A lysine on a loop of fibroblast growth factor, from Euteleosteomorpha, marks a site where basic side chains lie beside leucines and prolines. A helical minibinder of 64 residues is modelled against it. All structures and outcomes here are computed, and none has been checked by experiment.

Target: MDGEETESPPRSSQVQEHCLASTTPSGMSEGEVTVFQLVPVTPDLSKLGQRSLIKLYCRNGGHHLRILPDGTVNGGTRENDPYETLRLTSVSAGMVVIKGETTGRYLAMNKNGLLYGSQTLNDECYFLENFEENNYNTYRSQKYCWYVALKRNGQPKLGPSTHSGQKAILFLPRSTSNV

Starting binder: QPLTPQQQILQYLEDNPGISEAEFERYVRRILREQMPGGGPEEDEEDIQAFLRFHRKAQREAQQ

Predicted complex (target, then binder):
């Protein structure tokens, strides 16, 4: 157990690999000069991005992604499931954080490709948002490169089982205007 | 707090470091059949292969 002032000796060289974003930020083209970013102004924080209250509808099986109070992540089909309400916040170009509105937990993926709801914002909580066809998006772990995915039965698909082109990785953001 | 089926599978691998690939595959297939039904054979097979890759990685690390 380390203390606040405890020194941590450096480890041998460790290579951390991160998933590289495949697209430029929304509204920018590759090769252009840095454009102005409109960031919502909040006290003390200039890093806060755009926030949206949404549900994420999975094309594979029609479940909405949900984050439960115990940290379980799966899919649901009930019309008024409070755990399906997510707050999606853009934190940089093409990168988002996804927070369960009811639970306050952040969507995360661990090193084994398991999805979970984290009580704290950590480096497993960042996802690359890519726009696909027909308004579907993919969400790819920035740290591990695997996709957020649901199987047809609403259970999460293990990250190493995910690939581009699967229906399981396609999510349609839906407005939460009625709830 | 009960483990999800996927957490259960990975915990089983960790708790049984000498398990053969064949025995681990049988365990994974049982958990998927009993606790995650309705996934369909293609999606289940993709998960099985991913768990077998975890087994092969664990075997390589045990040899070091």
């Amino acid at each position: 157990m380390d203390g606040e002032e405890t020194e941590s000796p450096p480890r041998s060289s460790q290579v951390q690999e991160h998933c590289l974003a495949s697209t430029t930020p929304s509204g920018m083209s590759e090769g252009e000069v840095t454009v102005f970013q409109l960031v919502p102004v909040t006290p003390d924080l200039s890093k806060l991005g755009q926030r949206s209250l949404i549900k994420l509808y999975c094309r594979n099986g029609g479940h909405h992604l949900r984050i439960l109070p115990d940290g379980t992540v799966n899919g649901g089909t009930r019309e008024n499931d409070p755990y399906e309400t997510l707050r999606l916040t853009s934190v940089s170009a093409g990168m988002v954080v996804i927070k369960g509105e009811t639970t306050g937990r952040y969507l995360a993926m661990n090193k084994n490709g398991l999805l979970y709801g984290s009580q704290t914002l950590n480096d497993e909580c960042y996802f690359l948002e890519n726009f696909e066809e027909n308004n579907y998006n993919t969400y790819r772990s920035q740290k591990y490169c695997w996709y957020v995915a649901l199987k047809r039965n609403g259970q999460p698909k293990l990250g190493p089982s995910t690939h581009s082109g699967q229906k399981a990785i396609l999510f349609l953001p839906r407005s939460t205007s009625n709830v | 707090q009960p483990l999800t089926p996927q957490q259960q599978i990975l915990q089983y691998l960790e708790d049984n470091p000498g398990i053969s690939e064949a025995e681990f595959e049988r365990y994974v297939r049982r958990i998927l059949r009993e606790q995650m039904p309705g996934g369909g054979p293609e999606e289940d097979e993709e998960d099985i292969q991913a768990f077998l890759r975890f087994h092969r990685k664990a075997q390589r690390e045990a040899q070091q």

That lysine is the target's K151. Binder helix 3 meets it and its neighbours with acidic side chains, while helix 1 rests on the target's L114. Below, residues numbered 60 or higher belong to the target and lower ones to the binder. Each variant is compared with the working design, the best so far.

With Q6K/E43L, the binder is predicted to bind the target far less avidly. In helix 1, Q6 lies against L114 and L158 and hydrogen-bonds to the P156 backbone; in helix 3, E43 bonds to N60 and the R152 backbone. The variant has no reliable pose. Trading an acid for leucine while adding positive charge plausibly suits this basic site poorly.

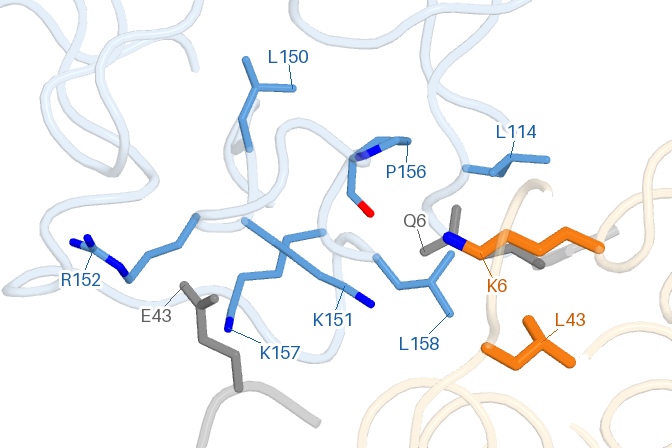
Q6K/E43L near the target's L114, K151, R152 and P156, with old side chains gray, new ones orange and target residues blue. Dashes in these pictures mark polar contacts in a single prediction; the description keeps to bonds found in a majority of the models.

With F51L/H55Y in place, the binder is predicted to fall far short of the working design. Both positions are in helix 3, where F51 covers L158 and H55 makes no lasting contact. The model cannot place this variant with confidence. A smaller leucine may cover L158 poorly, though the tyrosine could also be responsible.

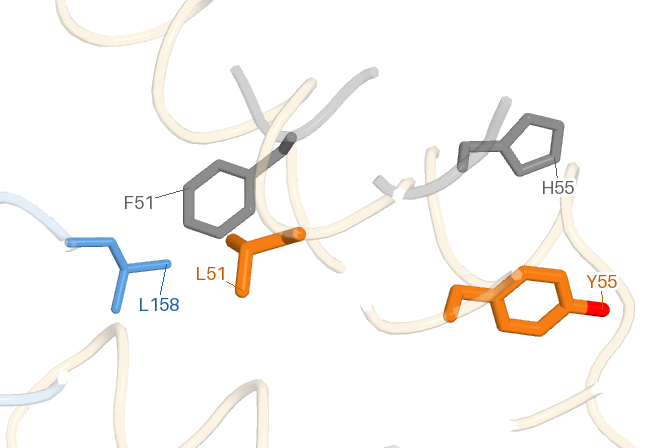
F51L/H55Y beside the target's L158.

What L32Y/F54Q produces in the model is weaker binding. Position 32, in helix 2, only grazes K151 either way. In helix 3, glutamine exchanges the packing of F54 against N112 and P160 for a hydrogen bond to the N112 backbone, probably a poor return for the nonpolar surface lost.

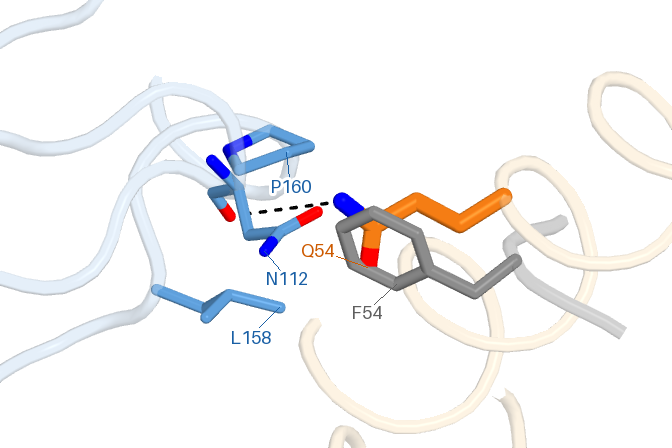
F54Q with the target's N112, L158 and P160.

Predicted engagement of the target by the D47E/A50G variant persists about unchanged. In helix 3, E47 keeps the salt bridge to K151 and still bonds to S161, now through backbone. Glycine gives up the packing of A50 on P160, and D44 loses its own bridge to K151. The replacements may each be neutral or may offset one another.

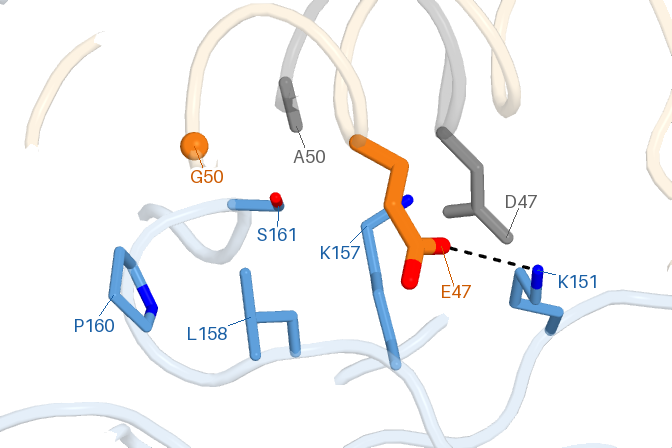
D47E/A50G with the target's K151, P160 and S161.

With G40D/D47E, the binder is predicted to bind more avidly. Loop residue G40 hardly reaches R152, whereas aspartate lies against it and forms a salt bridge. E47 retains K151 and exchanges the S161 bond for packing on L158. The new charge pair is an attractive explanation, although D40 is not tested alone. Both replacements enter the working design.

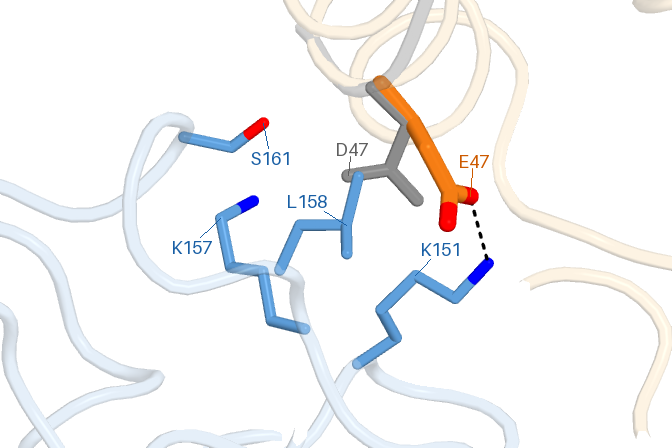
D47E among the target's K151, K157, L158 and S161.

With L32F/F54M in place, the binder is expected to outbind the working design. F32 just brushes K151, where leucine had no steady contact. M54 rests on N112 as phenylalanine did, and A50 gains packing against P160 and S161. Flexible, nonpolar methionine may let helix 3 settle more closely, or F32 may help within the binder's fold. Both are carried forward.

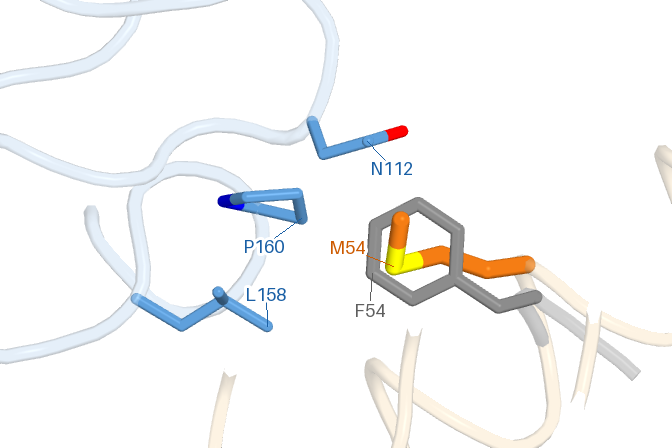
F54M near the target's N112, L158 and P160.

What Q1N/E46Q produces is essentially unaltered predicted binding. The binder's first residue only skims D70 in either form. In helix 3, the salt bridge from E46 to K157 becomes a hydrogen bond, suggesting that a neutral polar partner is enough for this lysine. The working design stays.

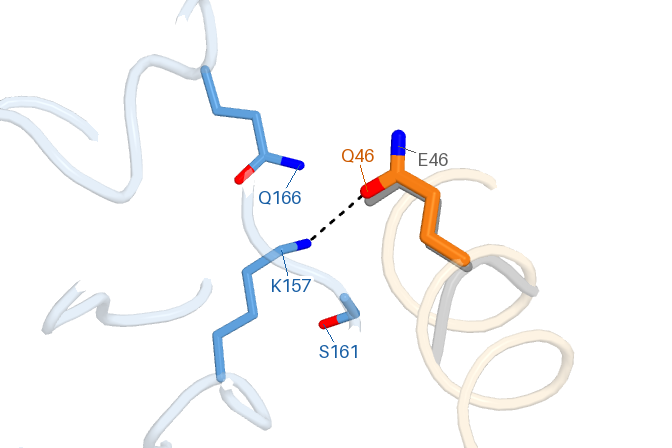
E46Q with the target's K157, S161 and Q166.

Modelled engagement by the Q11I/E47D variant wanes. Position 11, in helix 1, has no regular target contact before or after. D47 keeps K151 and L158 and adds hydrogen bonds to S161 and the L158 backbone, while D40 stops packing on R152 and A50 on S161. These mixed changes do not clearly explain the decline.

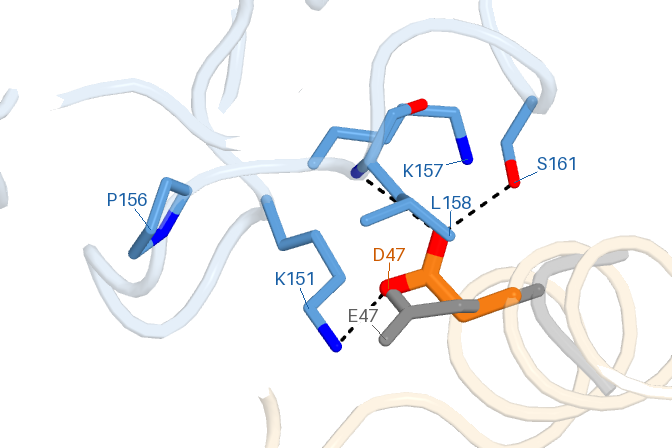
E47D with the target's K151, L158 and S161.

With M36E/E43Y, the binder is expected to bind less avidly. Loop position 36 merely shifts a glancing contact from K151 to Q155. Tyrosine abandons the partners of E43, namely N60, K151 and R152, and lies against K157, Q166, K167 and A168, bonding to the K167 backbone. The new surface apparently fails to replace the glutamate's polar network.

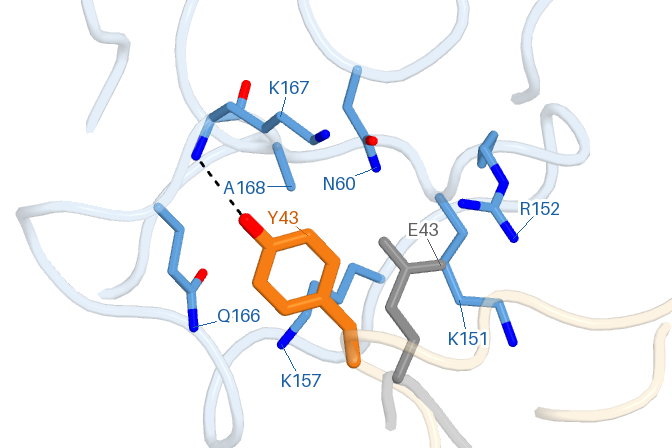
E43Y amid the target's N60, K151, R152, K157 and Q166 to A168.

With G39F/R53Q in place, the binder appears in the model to underperform the working design by a wide margin. F39 loses the faint touch of loop glycine on N153, and Q53 in helix 3 loses the arginine's hydrogen bond to the P160 backbone. Glutamine may be too short to reach, and removing glycine may also constrain the loop that carries D40.

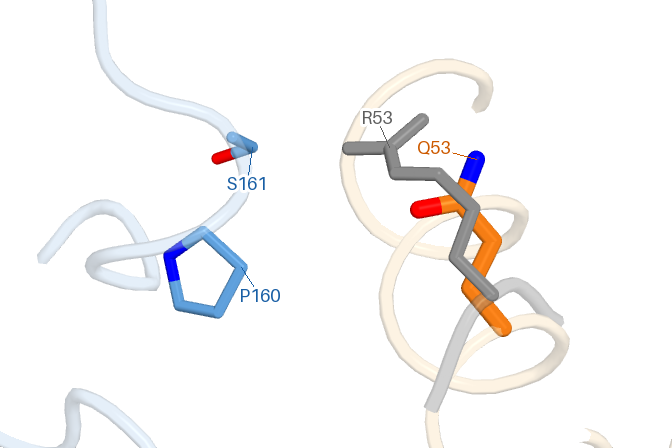
R53Q near the target's P160 and S161.

What Q7T/A50I produces is weaker computed binding. T7 in helix 1 packs on L114, which glutamine only brushed. I50 keeps P160 but loses S161, and R53 no longer bonds to the P160 backbone. The branched side chain may hold helix 3 away from the target.

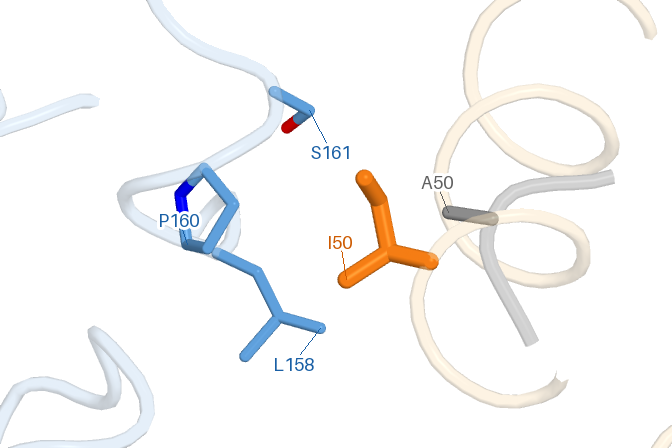
A50I with the target's L158, P160 and S161.

Engagement by the E47Y/M54H variant is predicted to wane sharply. E47 pairs with K151 and lies on L158, and M54 rests on N112; after replacement, no dependable pose emerges. Tyrosine cannot supply the salt bridge and histidine is more polar than methionine, so either could contribute.

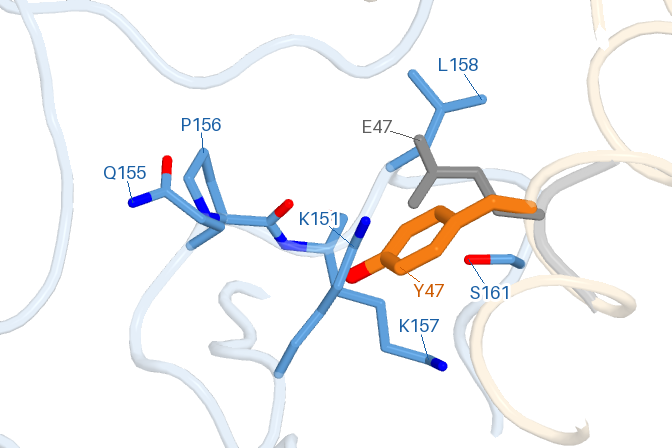
E47Y, laid onto the earlier design's pose, near the target's K151 and L158.

With E43P/E47D, the binder is predicted to bind far less avidly. Its placement on the target becomes uncertain. Aspartate at 47 has bridged K151 in other designs, so suspicion falls on proline, which cannot make the glutamate's bonds to N60 and R152 and may distort helix 3.

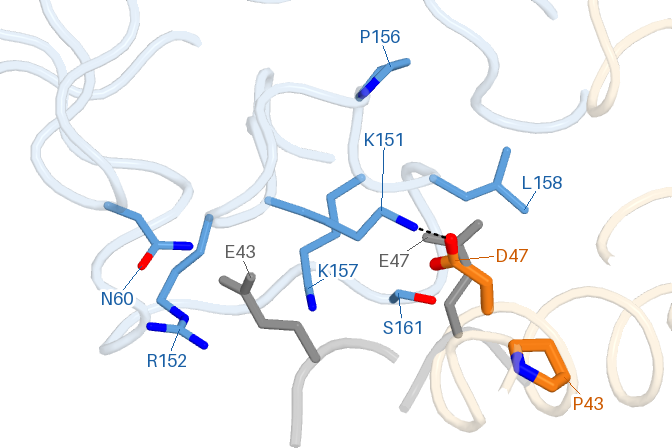
E43P/E47D with the target's N60, K151, R152 and L158.

With Q6P/Q7E in place, the binder is predicted to outbind the working design. P6 gives up the glutamine's packing on L114 and its bond to P156, and both new residues only skim L114. Meanwhile E47 gains packing on K151 and a bond to the L158 backbone. Proline may suit the start of helix 1, and extra negative charge may suit the site, but the local contacts do not explain the gain. Both replacements are kept.

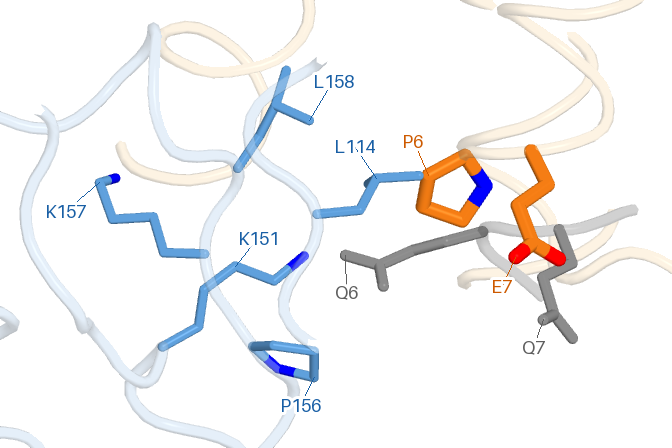
Q6P/Q7E near the target's L114, P156 and L158.

What L10I/E43Y produces in the model is much weaker binding. In helix 1, I10 packs on N112 and L114 just as leucine does. Y43 again leaves N60, K151 and R152 for K157 and the stretch around K167. That recurrence points toward the tyrosine, though branched isoleucine could add to the cost.

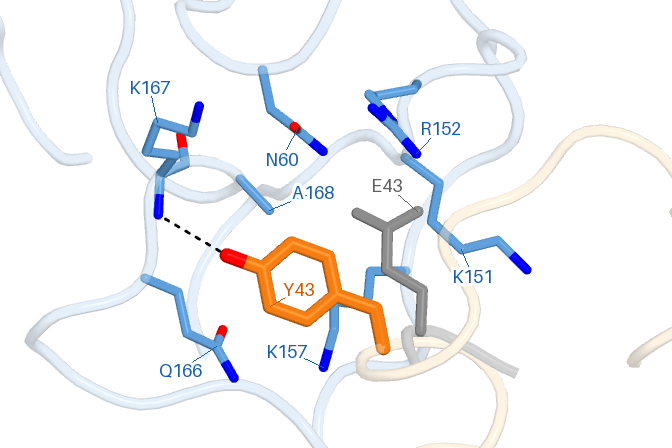
E43Y with the target's N60, K151, R152, K157 and K167.

Computed engagement by the L10K/E46A variant drops steeply. No trustworthy pose remains. Lysine puts a charge where L10 meets N112 and the nonpolar L114, and alanine can offer K157 neither a salt bridge nor a side-chain hydrogen bond. Their shares cannot be separated.

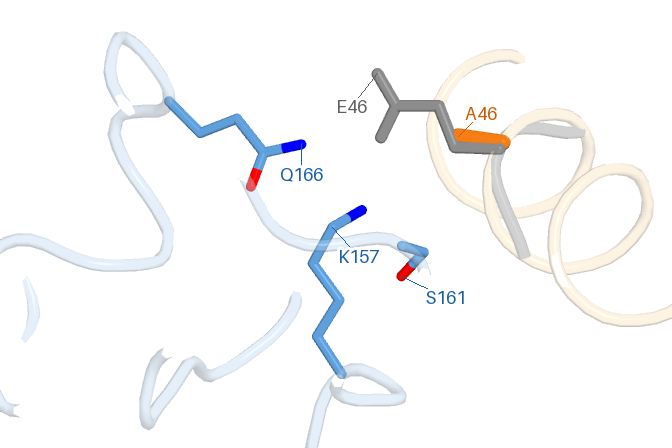
E46A, laid onto the earlier design's pose, near the target's K157, S161 and Q166.

With E46Q/F51Y, the binder is expected to bind about as before. Q46 again hydrogen-bonds to K157 in place of the salt bridge, and Y51 covers L158 as phenylalanine does. Both interactions seem to tolerate close substitutes, and neither replacement is retained.

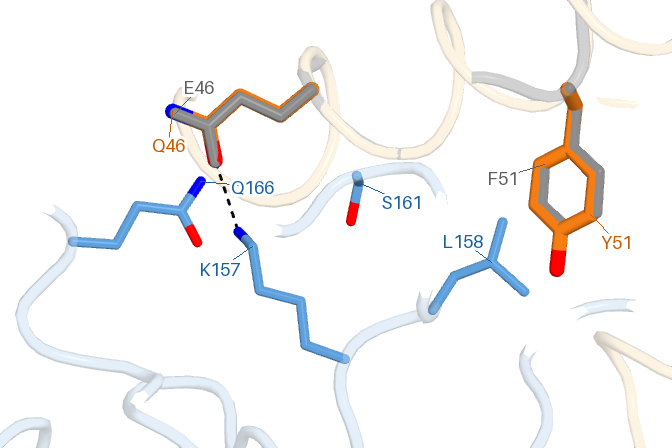
E46Q/F51Y with the target's K157 and L158.

The best design overall carries Q6P/Q7E/L32F/G40D/D47E/F54M. It has a confidently modelled interface and is predicted to bind far better than the starting binder.

Final binder: QPLTPPEQILQYLEDNPGISEAEFERYVRRIFREQMPGGDPEEDEEEIQAFLRMHRKAQREAQQ

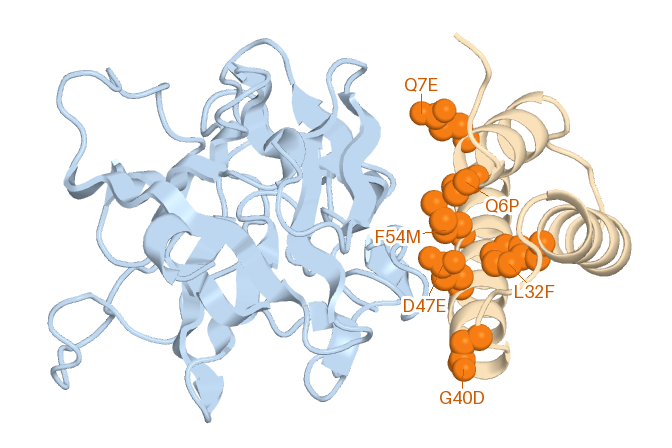
The final complex, with the target pale blue, the binder pale orange and side chains that differ from the start as orange spheres.

The predictions favor a binder that meets the target's basic loop residues with acids: D40 for R152, E47 for K151, and E43 for its hydrogen bonds to N60 and the R152 backbone. Position 46 can meet K157 with glutamate or glutamine. Around these, they favor leucine at 10 against L114, an aromatic ring at 51 over L158, a small residue at 50 beside P160, arginine at 53 reaching the P160 backbone, and nonpolar methionine at 54 against N112.

Because the replacements come in pairs, the cautions are inferences. The predictions disfavor variants that remove the glutamate at 43 or the acid at 47, put lysine into the contact face of helix 1, enlarge position 50, shorten position 53 or make position 54 polar.